Designing a nanobody against CutA

The starting design is a nanobody that meets its target, the cation tolerance protein CutA from Leptospirillum, mainly through the CDR2 and CDR3 loops.

Target sequence: MSVSLLLFSHPDVQAAEHLVRTLVEDRVIACGHLFPAGVSIYSWEGKTVRDQEVNVLVKLSRAACPVAMERIRAAHPYRVPEILSWSVEEGNPDYLEWVLSSSLLLRNEKESR

Starting nanobody: QVQLVESGGGLAQAGGSLRLSCAASGRSVDDYTMAWFRQPPGKEREFVAAGVFDRDFTYYADSVKGRFTISRDNAKNTVYLQMNSLKPEDTAVYYCAASDIRGIRPIEVYSYWGQGTQVTVSS

A model of the two together, with the target as the first chain:
């Protein structure tokens, strides 16, 4: 079993906080860190777009990522929201174990194997 | 392609109310982020409110929060802006807009626009 990071952006800090709280309470994710609002810059139809967004860094089991991504997508106001994940290669072992134990939606894969 | 036609503008007294309509044709308003922008006299077009109605999401500029409400009527494929407690600074041309990409506030993400409707609020 492995730990993942998941990054998503959101245009509304209050809605993002509510979503993170719900995912933690449902034990889908171990935690989410909301950064202060920053600026997103991207290209659309030949124009540079500037937008203020909140970034959220989520820690969860890799096995919980599909559920977390779908929950975030379904609640997100954007049609094509930024939702990205990647695996943690190494970290503090006690912290990694806490993250794995805090995502209880999914079965303990070690016990089933 | 969606086509947008605003109506409902006019004269109001300070403290009064108006309801703007944005009739959409071609595609459902539920396929888009729908927004209202306004252009005060001599100023740049600015964001007022947005709705992503199939996601039950609305967002308001601080200057109108608590006074304006964005909504829609699916049967008429129409978006509304209910404007209460009007102030002289609400005087502007109001535009309905639609976007099918990400983003809520940036004017650049909105590809479809109505012609505008004038709102004038006197003291």
């Amino acid at each position: 079993m492995s730990v993942s990071l998941l990054l998503f952006s959101h245009p509304d800090v209050q809605a993002a906080e509510h979503l993170v709280r719900t995912l933690v309470e449902d034990r889908v994710i171990a935690c989410g860190h909301l950064f202060p609002a920053g600026v997103s810059i991207y290209s659309w139809e030949g124009k540079t777009v500037r937008d203020q967004e909140v970034n959220v860094l989520v820690k969860l089991s890799r096995a919980a990522c599909p559920v977390a991504m779908e929950r975030i997508r379904a609640a997100h106001p954007y049609r094509v929201p930024e939702i990205l994940s990647w695996s943690v290669e190494e970290g503090n072992p006690d912290y990694l174990e806490w993250v794995l134990s805090s995502s209880l939606l999914l079965r303990n894969e070690k016990e089933s194997r | 392609q969606v086509q947008l036609v605003e109506s409902g503008g006019g004269l109001a007294q300070a403290g009064g109310s108006l309801r703007l309509s944005c009739a959409a044709s071609g595609r459902s308003v539920d396929d888009y982020t729908m927004a209202w922008f306004r252009q005060p006299p001599g100023k740049e077009r600015e964001f007022v409110a947005a709705g992503v109605f199939d996601r039950d999401f609305t967002y308001y500029a601080d200057s109108v929060k608590g006074r304006f409400t964005i909504s829609r009527d699916n049967a008429k494929n129409t978006v509304y802006l209910q404007m209460n407690s009007l102030k002289p600074e609400d005087t502007a041309v109001y535009y309905c807009a639609a976007s099918d990409i990400r983003g809520i506030r940036p004017i650049e993400v909105y590809s479809y626009w109505g012609q505008g409707t004038q709102v004038t609020v006197s003291s």

Numbering runs sequentially along each chain, and residues belong to the binder unless marked as the target's. CDR2 lies against target D12 and the loop from H76 to R79, while CDR3 reaches from target Y42 and W44 across V49 to Q52. Every structure and binding effect here is a computed estimate, and none has been measured.

True or false: compared with the starting design, G103L changes binding very little? False; predicted binding deteriorates sharply. G103 in CDR3 only grazes target Y42, D51 and Y78, and with leucine there the mutant has no reliable placement. The loop may need glycine's small size or its freedom to bend.

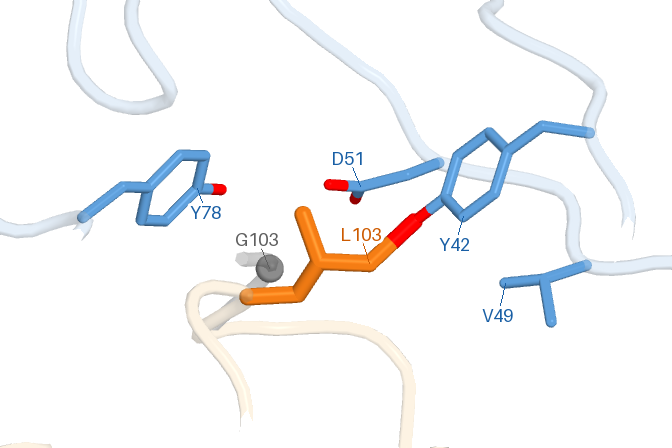
G103L beside target Y42, V49, D51 and Y78, with the old side chain gray, the new one orange and target residues blue. Dashes in these pictures mark polar contacts in a single prediction; the description keeps to bonds found in a majority of the models.

Do I101A and R102P together undermine what the starting design does well? No, they are predicted to build on it. In CDR3, alanine still rests on target W44, as isoleucine does. Proline gives up arginine's salt bridge to target E53 but stays against Y78, and its backbone hydrogen-bonds to target Y42. Compact side chains may seat the loop better among these aromatic rings. Both substitutions are carried forward.

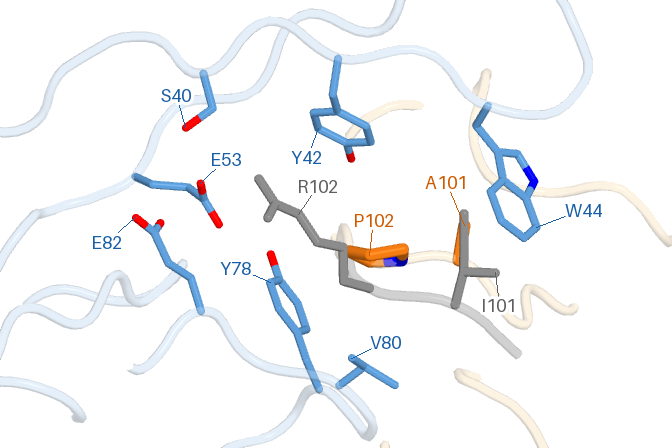
R102P and I101A near target Y42, W44, E53 and Y78.

Would Y59H, R105N and S111D hurt how this binder sticks? Yes, they are predicted to hurt badly. H59 in CDR2 adds a hydrogen bond to target D12. In CDR3, however, N105 loses arginine's salt bridge to target D51 and its bonds to the backbone of P11 and Q52. D111 trades a hydrogen bond with target E45 for likely repulsion, despite pairing with target K47. The CDR3 losses probably outweigh the gains.

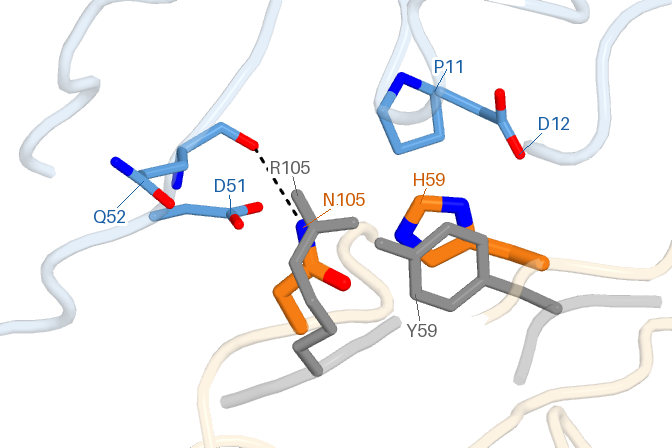
R105N and Y59H near target P11, D12, D51 and Q52.

True or false: against the best design so far, R55K, Y59W and P106V make little difference? True, by prediction. In CDR2, R55 hydrogen-bonds to the backbone of target R73, A74 and H76, whereas lysine reaches only H76. W59 bonds to target D12 and leans on P77, and V106 covers target V49 and D51 as proline does. Gains and losses may cancel, and the mutant is set aside.

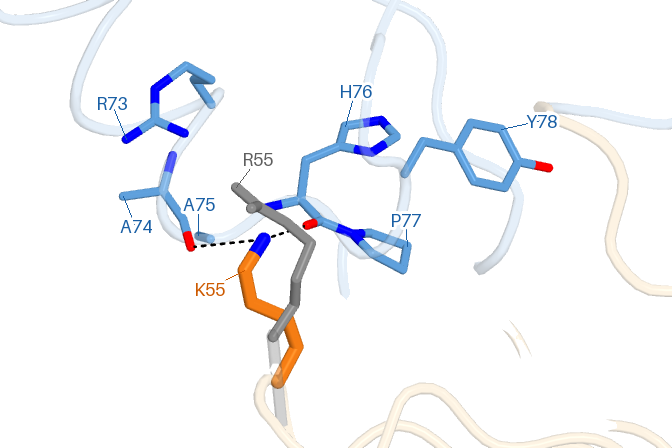
R55K beside the target stretch from R73 to Y78.

Do Y32A, Y59E and R105Q undermine the best design so far? Yes, severely, in the prediction. No dependable complex emerges. Y32 in CDR1 only brushes target R79, but glutamate at 59 would put a negative charge near target D12, and glutamine at 105 cannot form a salt bridge with target D51. Any of the substitutions could contribute.

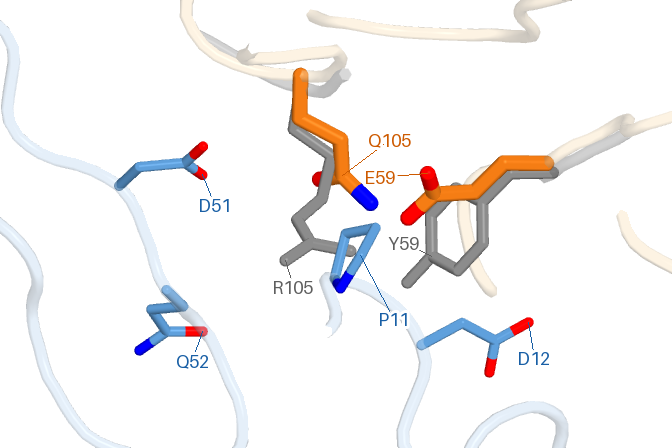
R105Q and Y59E near target P11, D12, D51 and Q52.

Would D100K with R105N hurt binding? Yes, the pair is predicted to hurt. Lysine removes a negative CDR3 charge from beside target E45, which sounds helpful, but it merely skims target W44. N105 again fails to replace arginine's bonds to target P11, D51 and Q52, a plausible source of the decline.

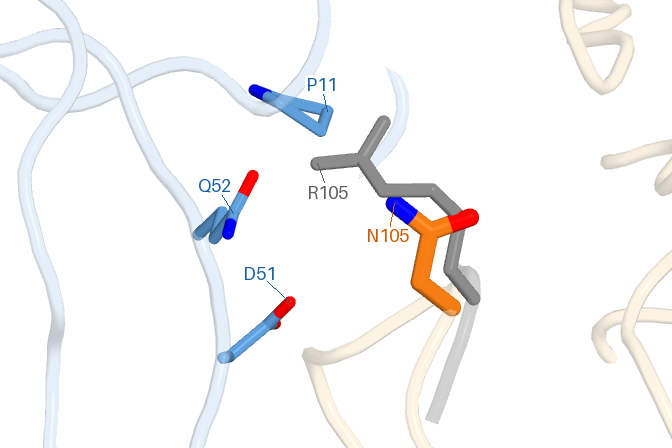
R105N beside target P11, D51 and Q52.

True or false: Y59H, R105N and P106G leave binding much as it is? False; predicted binding improves. This time N105 hydrogen-bonds to the backbone of target P11 and Q52, and the backbones of both N105 and G106 bond to target D51. H59 bonds to target D12, F57 gains packing on target H10 and A15, and framework K65 reaches target Q14.

The earlier N105 mutants retain proline at 106. Proline is rigid and has no backbone NH to donate, so glycine plausibly lets the loop settle where the shorter asparagine can reach. All three substitutions are kept.

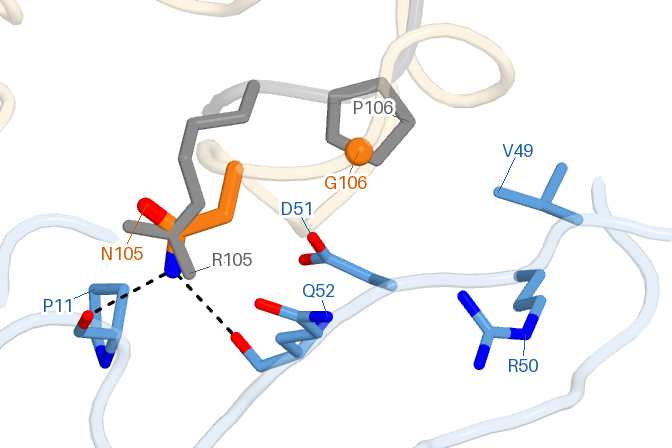
R105N and P106G near target P11, V49, D51 and Q52.

Do D54G and G103D undermine the new best design? Yes, the modelled loss is large, and the binder finds no convincing position. Glycine at 54 removes the CDR2 salt bridge to target R79, while aspartate at 103 brings bulk and negative charge close to target D51. Either could be responsible.

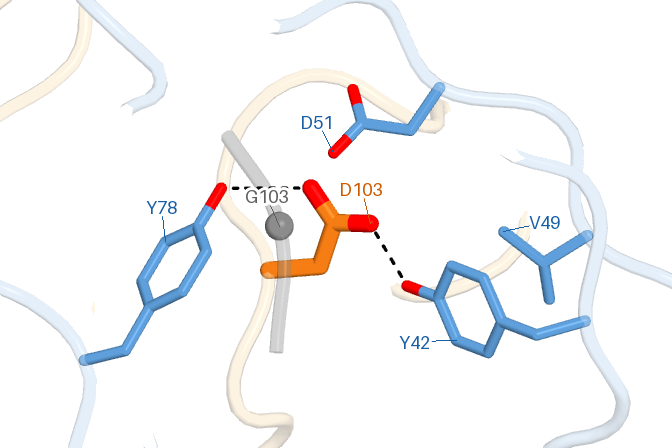
G103D beside target Y42, V49, D51 and Y78.

Would G103E alone hurt how the binder sticks? Yes, it is expected to hurt greatly. The light touch of G103 on target Y42, D51 and Y78 gives way to an uncertain pose. Repulsion from target D51 is possible, but uncharged leucine fares badly too, so size or backbone shape is the simpler inference.

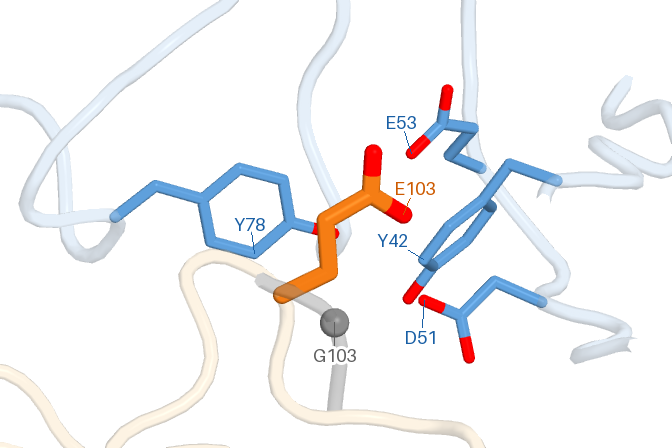
G103E beside target Y42, D51, E53 and Y78.

True or false: Y32A with G106P changes binding very little? False; the prediction is far worse. Position 32 stays at the fringe of target R79. Proline packs against target V49 and D51 but loses glycine's backbone bond to D51, and the backbone bonds from I104 to target D51 and from P102 to target Y42 vanish too. This fits a loop that now depends on G106, though Y32A may share the blame.

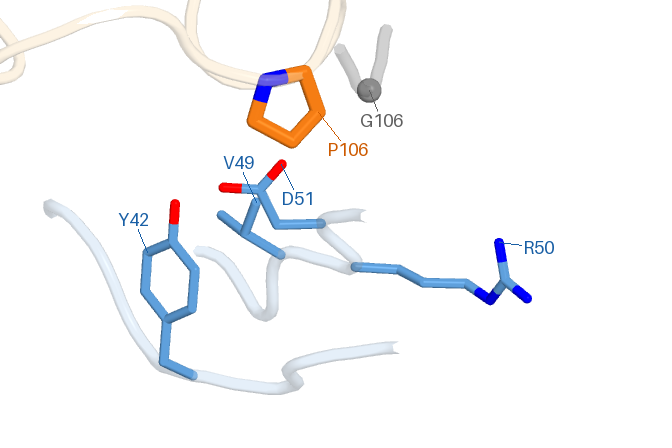
G106P beside target Y42, V49, R50 and D51.

Does F57Y undermine what the best design so far does well? Yes, it is predicted to undermine it heavily. F57 in CDR2 nestles among target H10, D12, A15 and P77. Tyrosine's hydroxyl gains a hydrogen bond to target D12, but of the ring's packing only that on target P77 remains. The site appears to value a snug nonpolar ring over an extra polar bond.

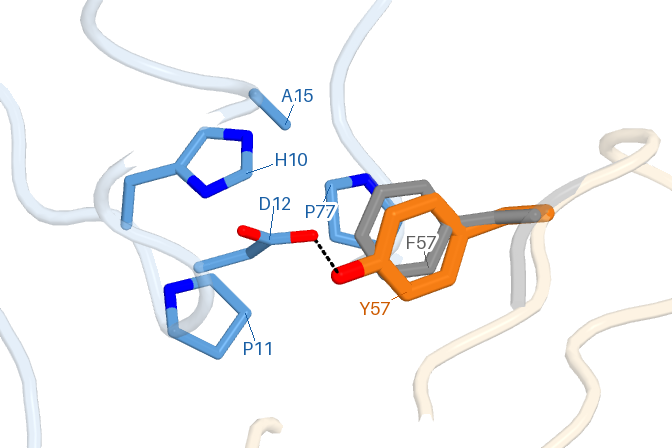
F57Y among target H10, P11, D12, A15 and P77.

Would D31E and G103K hurt binding? Yes, the computed decline is steep. Position 31 in CDR1 hardly meets target R79 either way. K103 looks attractive, lying against target Y42 and Y78 and forming a salt bridge with E53. Yet P102 loses its backbone bond to target Y42, and D30 loses its own to target R79. Making room for lysine seems to shift the binder off other contacts.

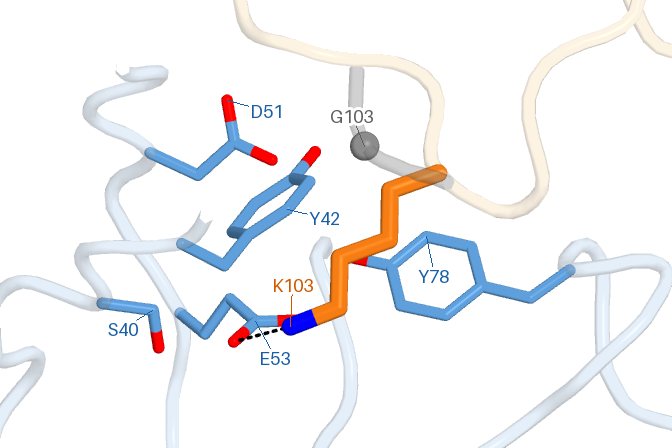
G103K near target Y42, D51, E53 and Y78.

True or false: R55L and N105Q have little effect on binding? False; it is predicted to weaken greatly. Leucine keeps the packing on target P77, but its hydrocarbon side chain cannot replace arginine's bonds to the backbone of target R73, A74 and H76. The longer Q105 holds target P11 and D51 but misses Q52. Both substitutions shed bonds to the target's backbone, which may explain the drop.

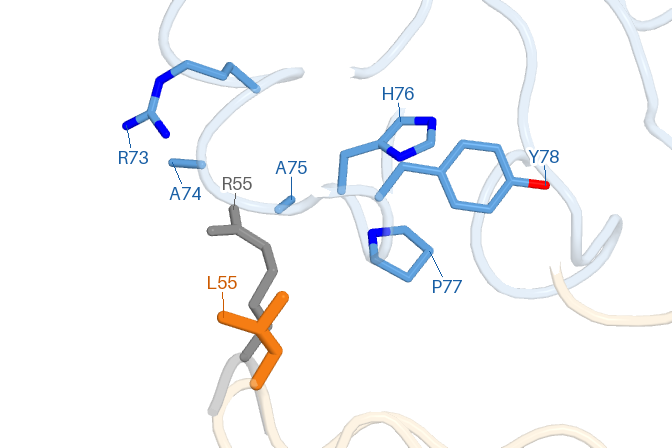
R55L beside the target stretch from R73 to Y78.

Do Y32R, D100E and P102A undermine the best design so far? Yes, the prediction worsens. R32 brings a positive charge near target R79, while E100, like aspartate, bonds to target W44 and sits near E45. A102 keeps the backbone bond to target Y42 but loses the packing of proline's ring on target Y42, W44 and Y78. Repulsion and lost packing are both plausible causes.

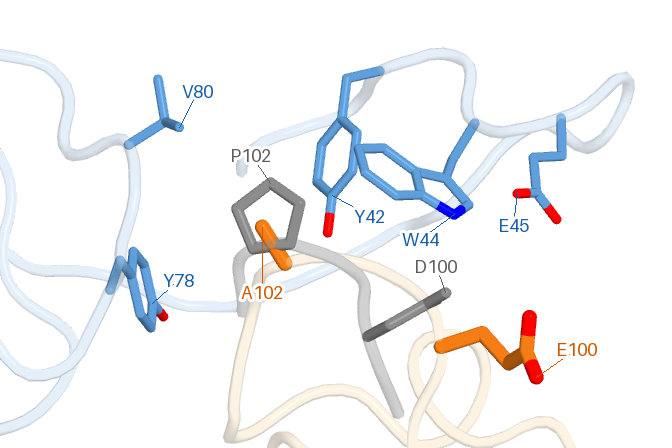
P102A and D100E near target Y42, W44, E45 and Y78.

Would D100E by itself hurt? No, it likely has no real effect. Glutamate loses the hydrogen bond to target W44 and remains near the like-charged E45, so that bond seems dispensable. This points to Y32R, P102A or both for the previous decline. D100 stays.

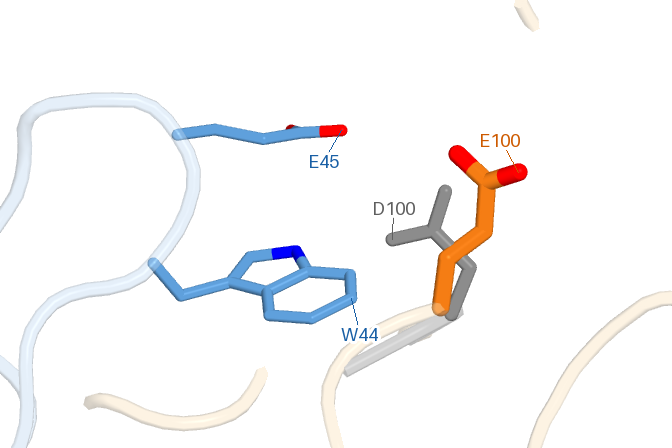
D100E beside target W44 and E45.

True or false: F57L with G106L barely alters binding? False; predicted binding falls steeply, with no trustworthy pose. Leucine at 57 removes the flat ring that fits among target H10, D12, A15 and P77, and leucine at 106 may crowd the loop where it bonds to target D51. Their effects cannot be separated.

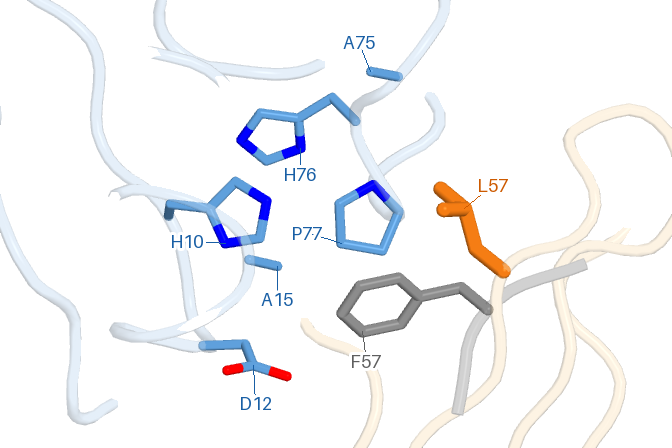
F57L near target H10, D12, A15 and P77.

Does I104M undermine the best design so far? No, it is predicted to build on it. Methionine in CDR3 keeps isoleucine's packing on target P11, P77 and Y78 and its backbone bond to D51, and adds a backbone bond to target Y78. H59 also gains a bond to the backbone of target P11. An unbranched, flexible side chain probably lets the loop lie closer, and the substitution is carried forward.

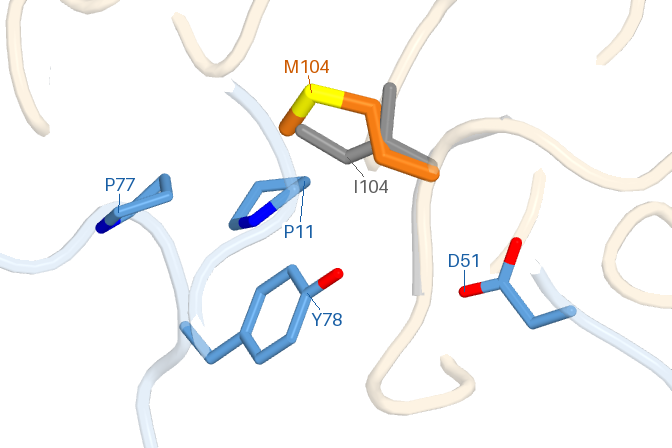
I104M among target P11, D51, P77 and Y78.

Would D30Q, D100E and G103N hurt how this binder sticks? Yes, they are expected to hurt a great deal. Q30 keeps its backbone bond to target R79, and E100 loses the bond to target W44, as it does harmlessly alone. N103 leans on target Y78 and bonds to the backbone of V80, while P102 leaves target Y42 for R79 and V80. Replacing G103 again appears to displace the loop.

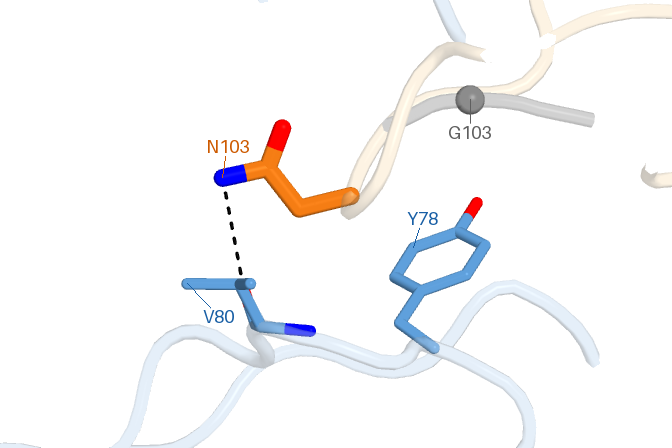
G103N beside target Y78 and V80, with the old binder laid onto the new pose.

True or false: V52Y and D100Q change binding very little? False; predicted binding deteriorates. In CDR2, V52 only skirts target P77, whereas tyrosine presses on target R79. Q100 removes the like charge near target E45 but loses the bond to W44. Elsewhere, F57 slips off target D12 and M104 loses its bond to target Y78, perhaps because the bulky tyrosine nudges the binder aside.

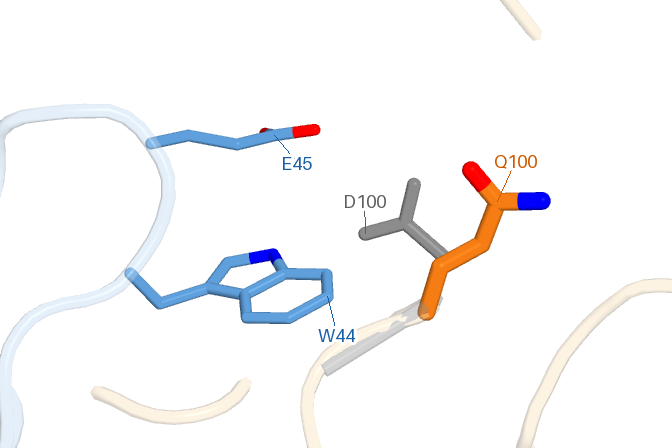
D100Q beside target W44 and E45.

The best design overall carries Y59H, I101A, R102P, I104M, R105N and P106G. It is predicted to bind far better than the start, with a confidently modelled interface.

Final nanobody: QVQLVESGGGLAQAGGSLRLSCAASGRSVDDYTMAWFRQPPGKEREFVAAGVFDRDFTHYADSVKGRFTISRDNAKNTVYLQMNSLKPEDTAVYYCAASDAPGMNGIEVYSYWGQGTQVTVSS

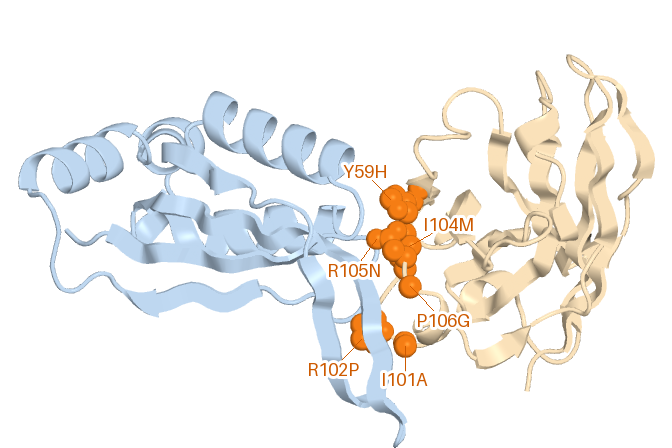
The final complex, with the target pale blue, the binder pale orange and side chains that differ from the start as orange spheres.

The predictions favor a CDR3 that fits closely and bonds through its backbone. That means compact A101 and P102 against target Y42, W44 and Y78, glycine at 103, and flexible, nonpolar M104 on target P11, P77 and Y78. Asparagine at 105 is favored when paired with glycine at 106, so that both backbones reach target D51. In CDR2, the favored set is an acid at 54 for target R79, a long hydrogen-bond donor at 55 for the target backbone around H76, phenylalanine at 57 between target H10 and P77, and histidine at 59 for target D12.

The predictions argue against any side chain at 103 and against a hydroxyl on the ring at 57. Less directly, they disfavor enlarging 52, putting a nonpolar residue at 55, or replacing G106 once N105 is present. On this target, a new salt bridge or hydrogen bond seems a poor trade if it disturbs the existing fit.